User: The target is the anti-sigma B factor antagonist from Nonomuraea: MEERGQGQKDGLAIGMWHSDVCPVIGLQGELQAATIGDFFDQMGRVLADRPDVVVVDLSRVAFCDFDGVSALAGADRRARQLGARLVLAGAQGRCAQILHRTGLDRILRPLPIEAQAATTMPA

The starting binder is a nanobody: QVQLVESGGGLVQPGGRLRLSCAASGFTFSEVNFQWYRQSPGTERELVAAISYFDDLTDYGDSVKGRFTISRDNAKTTVYLEMNSLKPEDTATYYCSAFEDMRRYWGRGTQVTVSS

Predicted structure:
């Protein structure tokens, strides 16, 4: 799935693939005020299919601020409303630090290792 | 249906204090993070303070640390910003912000003017 060769603007590239039976949204770059809209658009498309589980792979997110964490929390709440479980995977560095500072890592239980599917992020 | 309404802004002398309120309706309040932003004419909107719904953890912009305090009251579904030791540089429109249903909401803002 070499889908989505388009790098999205403002330092966030988003890929989507399937790993076994669940969709995976891979994020690369920065999750912040200017890039949250693109994340919400992709998440909305994935959740429209009513999956049981959706994985957000954070292993290539270099920067995430409080807005980014708030967007992830909002996506989690929307997923739960639609009967889906949102799983965060691979957070590290500054991204893991902000998840910890805001408590989100204790609520969503980020997985320690990447569960990246076969496709690579665009760019 | 989802709404944020700020209040408490006004004219104050340097060194003074104000308390802003943000009434939130239509949110799942106890599971939502809230932020205060501000913007002066000709500048980009900047984060002032943020509060997590988990254990009420907070974050602040560098220019306001030690002077401003964000808090929340789940029973009143209201977020507060206590502003002490106000400076002319704090003059701005202050906005409350939060996400619901994967959409960012803004209040219409409340003006704070610090001038002698």
């Amino acid at each position: 799935m070499e889908e989505r060769g388009q790098g999205q603007k403002d330092g966030l590239a988003i890929g989507m693939w399937h790993s076994d039976v669940c969709p995976v949204i891979g994020l690369q770059g920065e999750l912040q005020a200017a890039t949250i809209g693109d994340f919400f658009d992709q998440m909305g498309r994935v959740l429209a299919d009513r999956p049981d589980v959706v994985v957000v792979d954070l292993s290539r997110v270099a920067f995430c601020d409080f807005d980014g964490v708030s967007a992830l929390a909002g996506a989690d709440r929307r997923a739960r409303q639609l009967g889906a479980r949102l799983v965060l995977a691979g957070a590290q560095g500054r991204c893991a630090q902000i998840l910890h500072r805001t408590g989100l890592d204790r609520i969503l239980r980020p997985l320690p290792i990447e569960a990246q599917a076969a496709t690579t992020m665009p760019a | 249906q989802v709404q944020l309404v700020e209040s408490g802004g006004g004219l104050v002398q340097p060194g003074g204090r104000l308390r802003l309120s943000c009434a939130a309706s239509g949110f799942t309040f106890s599971e939502v993070n809230f932020q205060w932003y501000r913007q002066s004419p000709g500048t980009e909107r900047e984060l002032v303070a943020a509060i997590s719904y988990f254990d009420d953890l907070t974050d602040y912009g560098d220019s306001v640390k030690g002077r401003f305090t964000i808090s929340r009251d789940n029973a009143k579904t209201t977020v507060y910003l206590e502003m002490n030791s106000l400076k002319p540089e704090d003059t701005a429109t202050y906005y409350c912000s939060a996400f619901e249903d994967m959409r960012r909401y803004w209040g219409r803002g409340t003006q704070v003017t610090v001038s002698s």

Where do they meet?

Expert: Numbering sequentially along each chain, the nanobody covers a mostly helical site. It includes the target's hydrophobic I36, F40, M43, F66 and I107, polar S70, acidic D67 and several arginines. Every structure and binding change here is a computational prediction, not an observation.

User: Round 1 makes N33Q and R104K in the binder. N33 touches target F66 and hydrogen-bonds to S70, while R104 forms a salt bridge with target D67. Is the pair an upgrade?

Expert: No, a large predicted downgrade. No reliable pose emerges, so the new contacts are unknown. Both edits keep the general chemistry, which suggests that side-chain length or shape matters at one position or both.

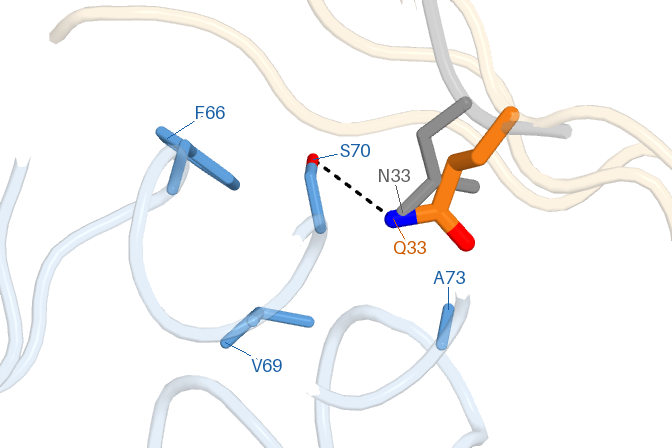
N33Q, with the old side chain gray, the new one orange, and target F66, V69, S70 and A73 blue. Dashes in these pictures mark polar contacts in a single prediction; only those that persist from model to model count as bonds in the text.

User: Round 2 pairs M102I with R104I. M102 lies against target F40, M43, L47, A75 and R78, and R104 pairs with target D67. Is this a stronger binder than the current lead, or a weaker one?

Expert: A far weaker one in the prediction, with no dependable placement. Isoleucine cannot form a salt bridge, and its branching may fit poorly at 102, but the two effects cannot be separated.

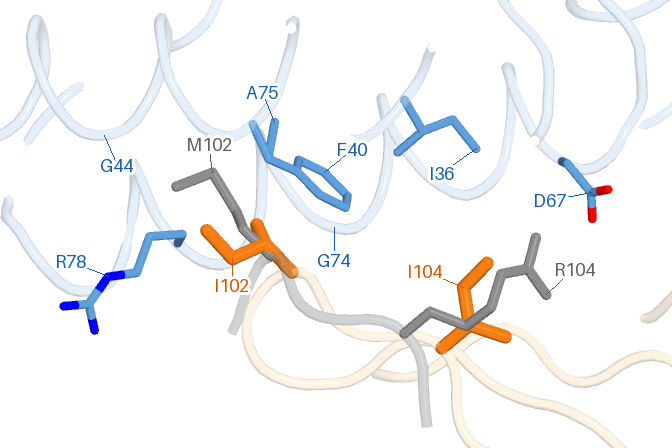
M102I and R104I, with target I36, F40, D67, A75 and R78.

User: Round 3 tries R104K alone, opposite target D67. Is the interaction likely to be reinforced?

Expert: No, it is predicted to be badly undermined. K104 still bridges to target D67, and binder F99 even gains contact with target A71, so the contacts do not explain the loss. Perhaps arginine's flat guanidinium group offers a hydrogen-bonding geometry that lysine cannot match.

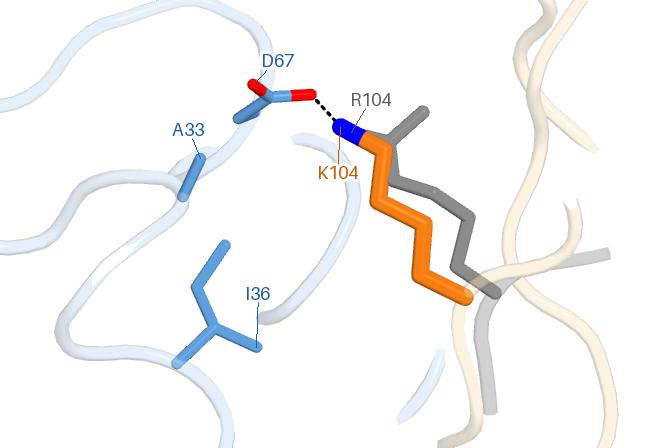
R104K, with target A33, I36 and D67.

User: Round 4 combines Y53L and M102Y. Y53 touches target I107, and M102 occupies the patch around target F40 and M43. Is this an upgrade?

Expert: No, a steep computed downgrade, without a trustworthy pose. Tyrosine's hydroxyl may suit that greasy patch poorly, though the edit at 53 could also be responsible.

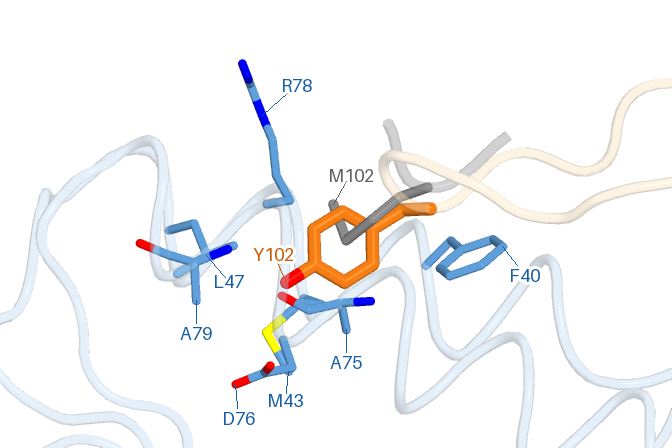
M102Y laid onto the earlier pose, with target F40, M43, L47, A75 and R78.

User: Round 5 makes F54T and L57V in CDR2. F54 contacts target G103, R106 and I107, and L57 contacts target R101 and T102. Stronger or weaker?

Expert: Stronger, as modelled, and both edits enter the current lead. T54 touches only target G103, while V57 keeps both partners. Binder N33 gains packing against target S70, but binder S52 loses its hydrogen bond to the target T102 backbone, and binder Y53 leaves target I107. Smaller side chains may let the loop settle more comfortably, though neither edit can be credited alone.

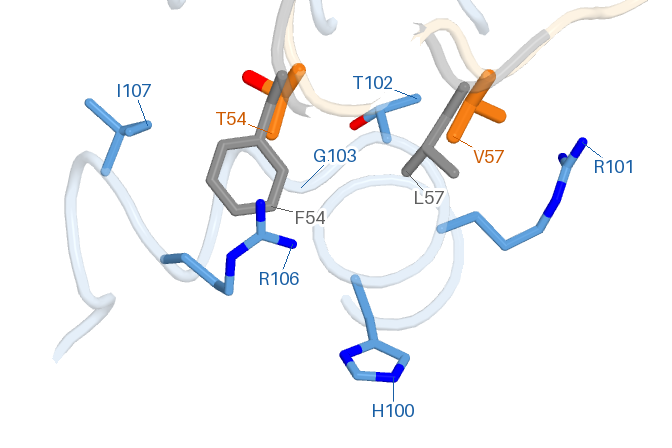
F54T and L57V, with target R101, T102, G103, R106 and I107.

User: Round 6 brings M102K and R104Y, replacing the methionine on the target's F40 patch and the arginine paired with target D67. Are they likely to reinforce the interaction?

Expert: No, they are expected to undermine it severely, and the binder cannot be placed reliably. One edit brings charge to a hydrophobic surface and the other removes a charge partner, so either could be costly.

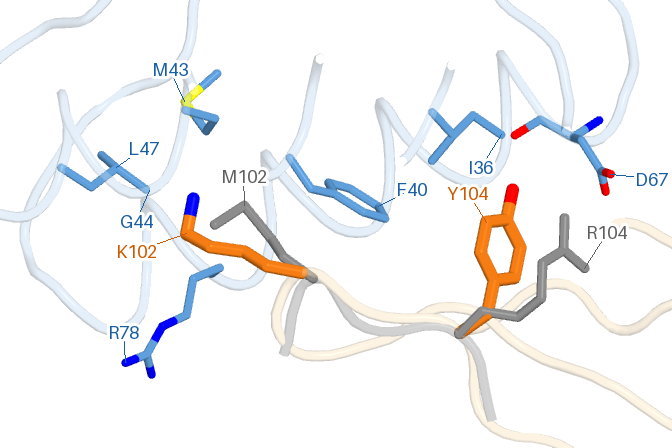
M102K and R104Y laid onto the earlier pose, with target F40, M43, D67 and R78.

User: Round 7 takes M102K by itself, on that same patch. Is it an upgrade?

Expert: No, a large predicted downgrade, again with no credible pose. Lysine is about as long as methionine, so its charge is the likely problem, both among hydrophobic residues and beside target R78.

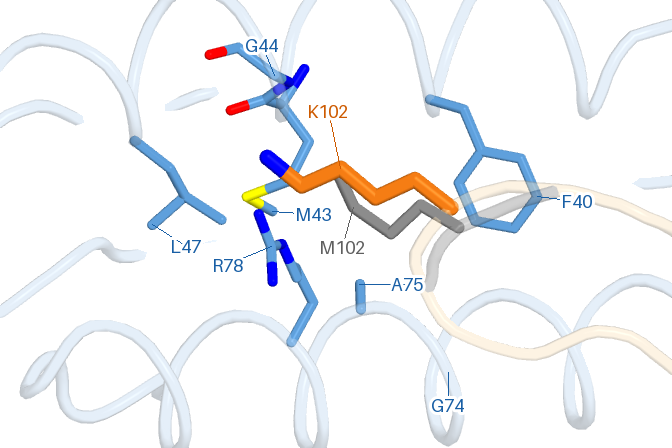
M102K laid onto the earlier pose, with target F40, M43, L47, A75 and R78.

User: Round 8 is F99V in CDR3, where F99 rests on target I36, F40 and S70. Does it give a stronger binder or a weaker one?

Expert: A weaker one, by prediction. V99 keeps target F40 and S70 but misses I36, and binder N33 loses its packing on target S70. Valine is probably too short to span this surface.

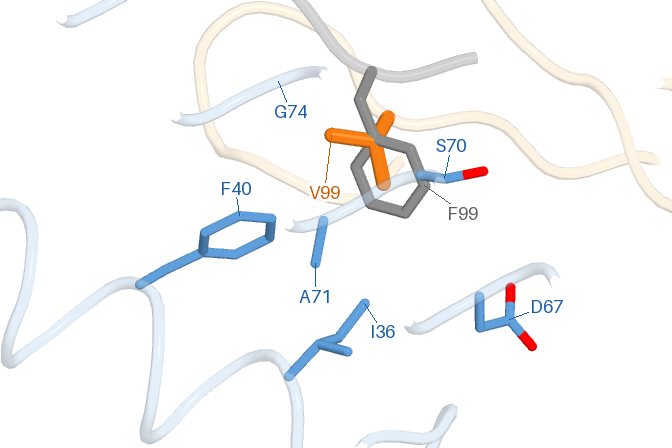
F99V, with target I36, F40, S70 and A71.

User: Round 9 is T54V, where T54 touches target G103. Is the interaction likely to be reinforced?

Expert: Yes, it is predicted to be, and V54 joins the current lead. Its partner is still target G103, so no new contact explains the gain. Swapping a hydroxyl for a methyl may make the side chain easier to bury.

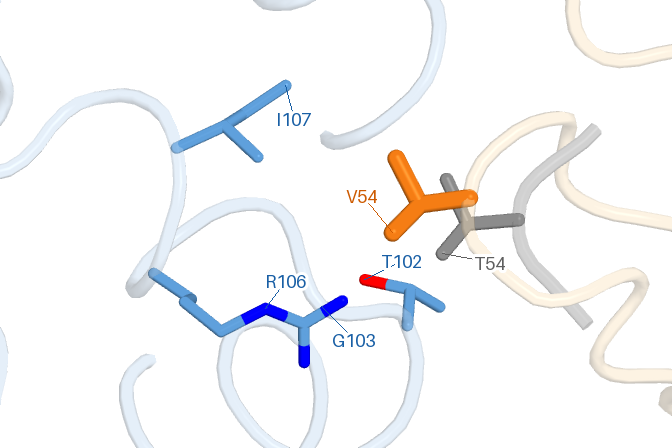
T54V, with target T102, G103, R106 and I107.

User: Round 10 pairs Q35K with M102H. Q35 hydrogen-bonds to target S70, and M102 contacts target F40, M43, A75 and R78. An upgrade?

Expert: No, a large modelled downgrade. The binder adopts a different pose, with K35 forming salt bridges to target E3 and D67 and H102 finding no lasting contact. The new charge pairs apparently cannot make up for the lost packing, though neither edit is isolated.

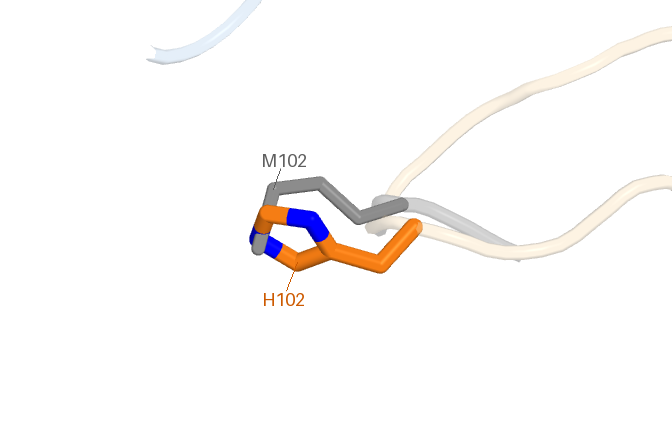
M102H, with the old binder laid onto the new pose and no target residue near enough to draw.

User: Round 11 makes V32T and M102L. V32 only grazes target R77, while M102 sits on the target's F40 patch. Stronger or weaker?

Expert: Stronger in the prediction, so both pass into the current lead. T32 still just brushes target R77, L102 keeps target F40, M43, A75 and R78, and binder E100 gains a hydrogen bond to target Q81. Leucine may cover the patch with less flexibility to lose, but T32 could contribute too.

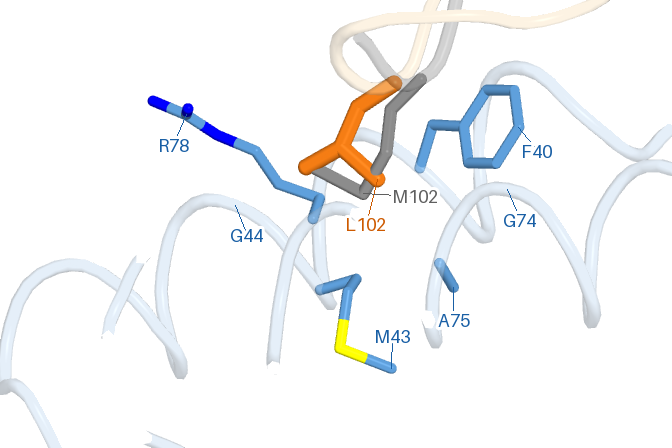
M102L, with target F40, M43, A75 and R78.

User: Round 12 tries L102F and R103H. L102 holds that patch, and R103 skims target F40. Is reinforcement likely?

Expert: No, predicted binding is left about as it is, and the current lead stays. F102 additionally reaches target G44 and L47, H103 remains peripheral, and binder D101 gains a salt bridge with target R78. The patch seems to accept a larger hydrophobe without rewarding it.

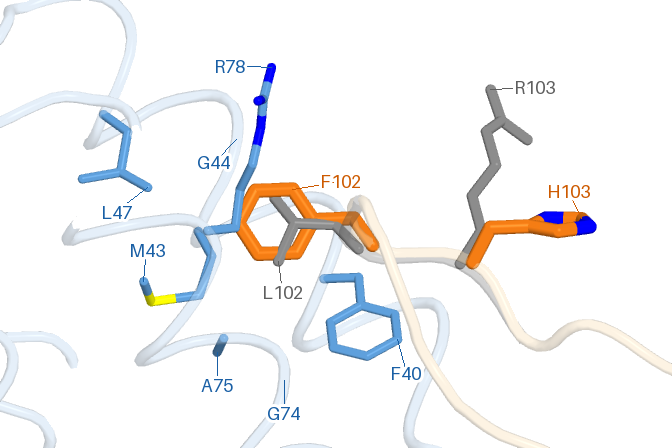
L102F and R103H, with target F40, M43, G44, L47 and R78.

User: Round 13 combines V54I and R103S. In the current lead, V54 touches target G103 and I107, and R103 hardly meets target F40. Is this an upgrade?

Expert: No, more of a computed sidegrade, and it is not kept. I54 adds target L104, S103 stays marginal, and binder D101 again pairs with target R78. Valine may already supply the useful packing at 54.

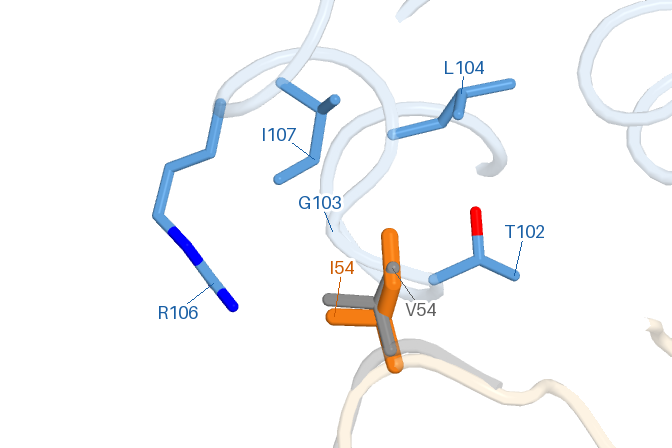
V54I, with target G103, L104 and I107.

User: Round 14 makes D55G and F99L. D55 forms a salt bridge with target R106. F99 contacts target I36, F40, S70 and A71, and its backbone hydrogen-bonds to target R77. Stronger or weaker?

Expert: Weaker, as predicted. L99 keeps those contacts, but G55 has no stable partner. Binder Y53 regains target I107, while binder T28 leaves target R77 and binder E100 loses its bond to target Q81. The missing salt bridge, a looser loop or the smaller side chain at 99 could each contribute.

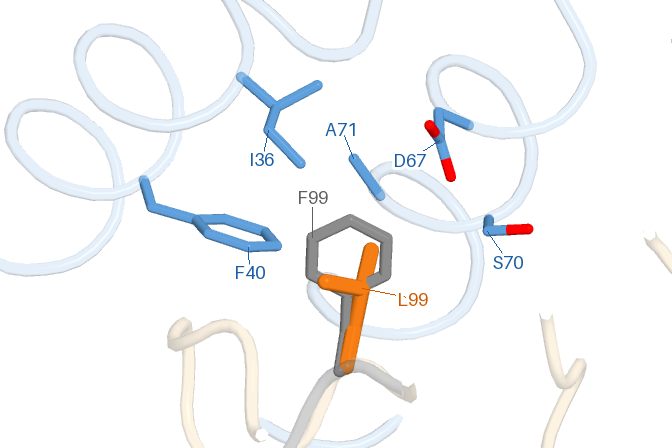
F99L, with target I36, F40, S70 and A71.

User: Round 15 pairs D55G with L102G, at the residues meeting target R106 and the target's F40 patch. Is the interaction likely to be reinforced?

Expert: No, it is modelled as heavily undermined. G55 holds nothing steadily, and G102 merely grazes target I36, G37 and F40. Binder Q35 shifts from target S70 to F66 and D67, and binder S52 regains the target T102 backbone. Binder N33 loses its packing on target S70, and binder Y37 its bond to target D67. Removing both side chains probably unsettles the wider interface.

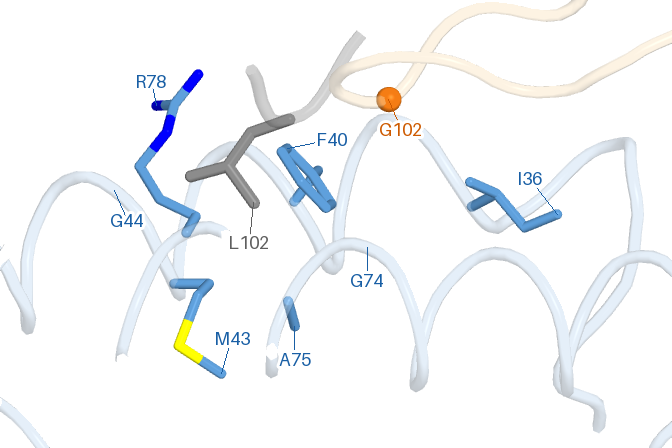
L102G, with target I36, F40, M43, A75 and R78.

User: Round 16 tests V54I alone, where valine meets target G103 and I107. An upgrade?

Expert: No, a predicted sidegrade, so valine stays. I54 adds target L104 and binder D101 bridges to target R78, but these extra contacts appear to bring little.

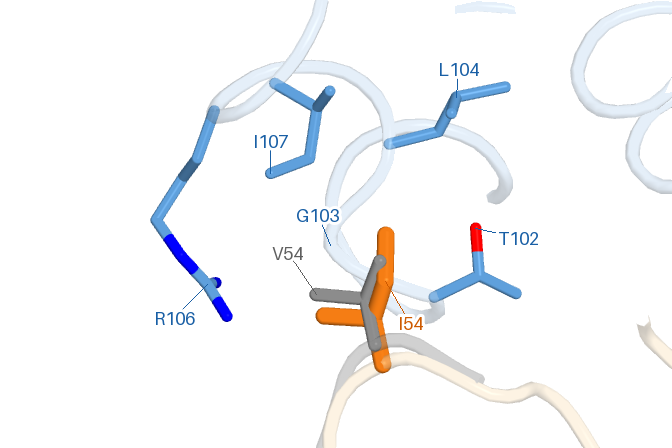
V54I, with target T102, G103, L104, R106 and I107.

User: Round 17 is R103Q, at the arginine that skims target F40. Stronger or weaker than the current lead?

Expert: Neither; it is expected to bind equivalently and is not kept. Q103 touches target F40 just as lightly, which suggests that this side chain does little at the interface.

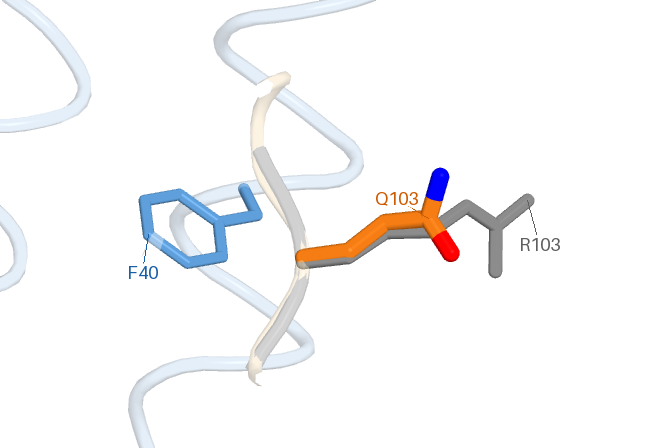
R103Q, with target F40.

User: Which design comes out best overall?

Expert: The round 11 design, carrying V32T, F54V, L57V and M102L, is predicted to bind far better than the start, in a confidently modelled pose: QVQLVESGGGLVQPGGRLRLSCAASGFTFSETNFQWYRQSPGTERELVAAISYVDDVTDYGDSVKGRFTISRDNAKTTVYLEMNSLKPEDTATYYCSAFEDLRRYWGRGTQVTVSS

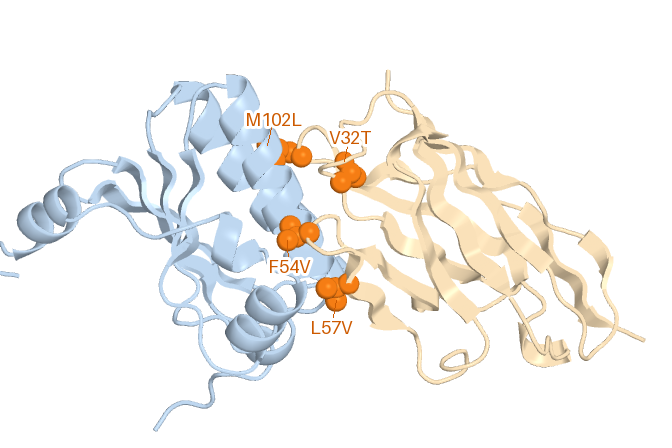
The whole final complex, with the target pale blue, the binder pale orange and side chains that differ from the start as orange spheres.

User: What does this target want from a binder?

Expert: The predictions favor hydrophobic CDR3 side chains around target F40: phenylalanine at binder position 99 and leucine at 102, where phenylalanine also seems tolerated. They favor arginine at 104 against target D67, where even lysine falls far short. In CDR2, they prefer valine or isoleucine at 54 near target G103, alongside V57. Binder position 103 accepts varied polar residues.

The favored design also keeps polar links from binder N33 and Q35 to target S70 and from binder Y37 to target D67. The binder's acidic E31, D55, D59 and E100 meet target R80, R106, R101 and R77 respectively, though none of these polar or acidic residues is edited alone.

The predictions argue against shrinking binder 99 to valine or putting a positive charge at 102. Variants with glycine, histidine, tyrosine or isoleucine at 102, or glycine at 55, also fare poorly, although each carries a second edit that may share the blame.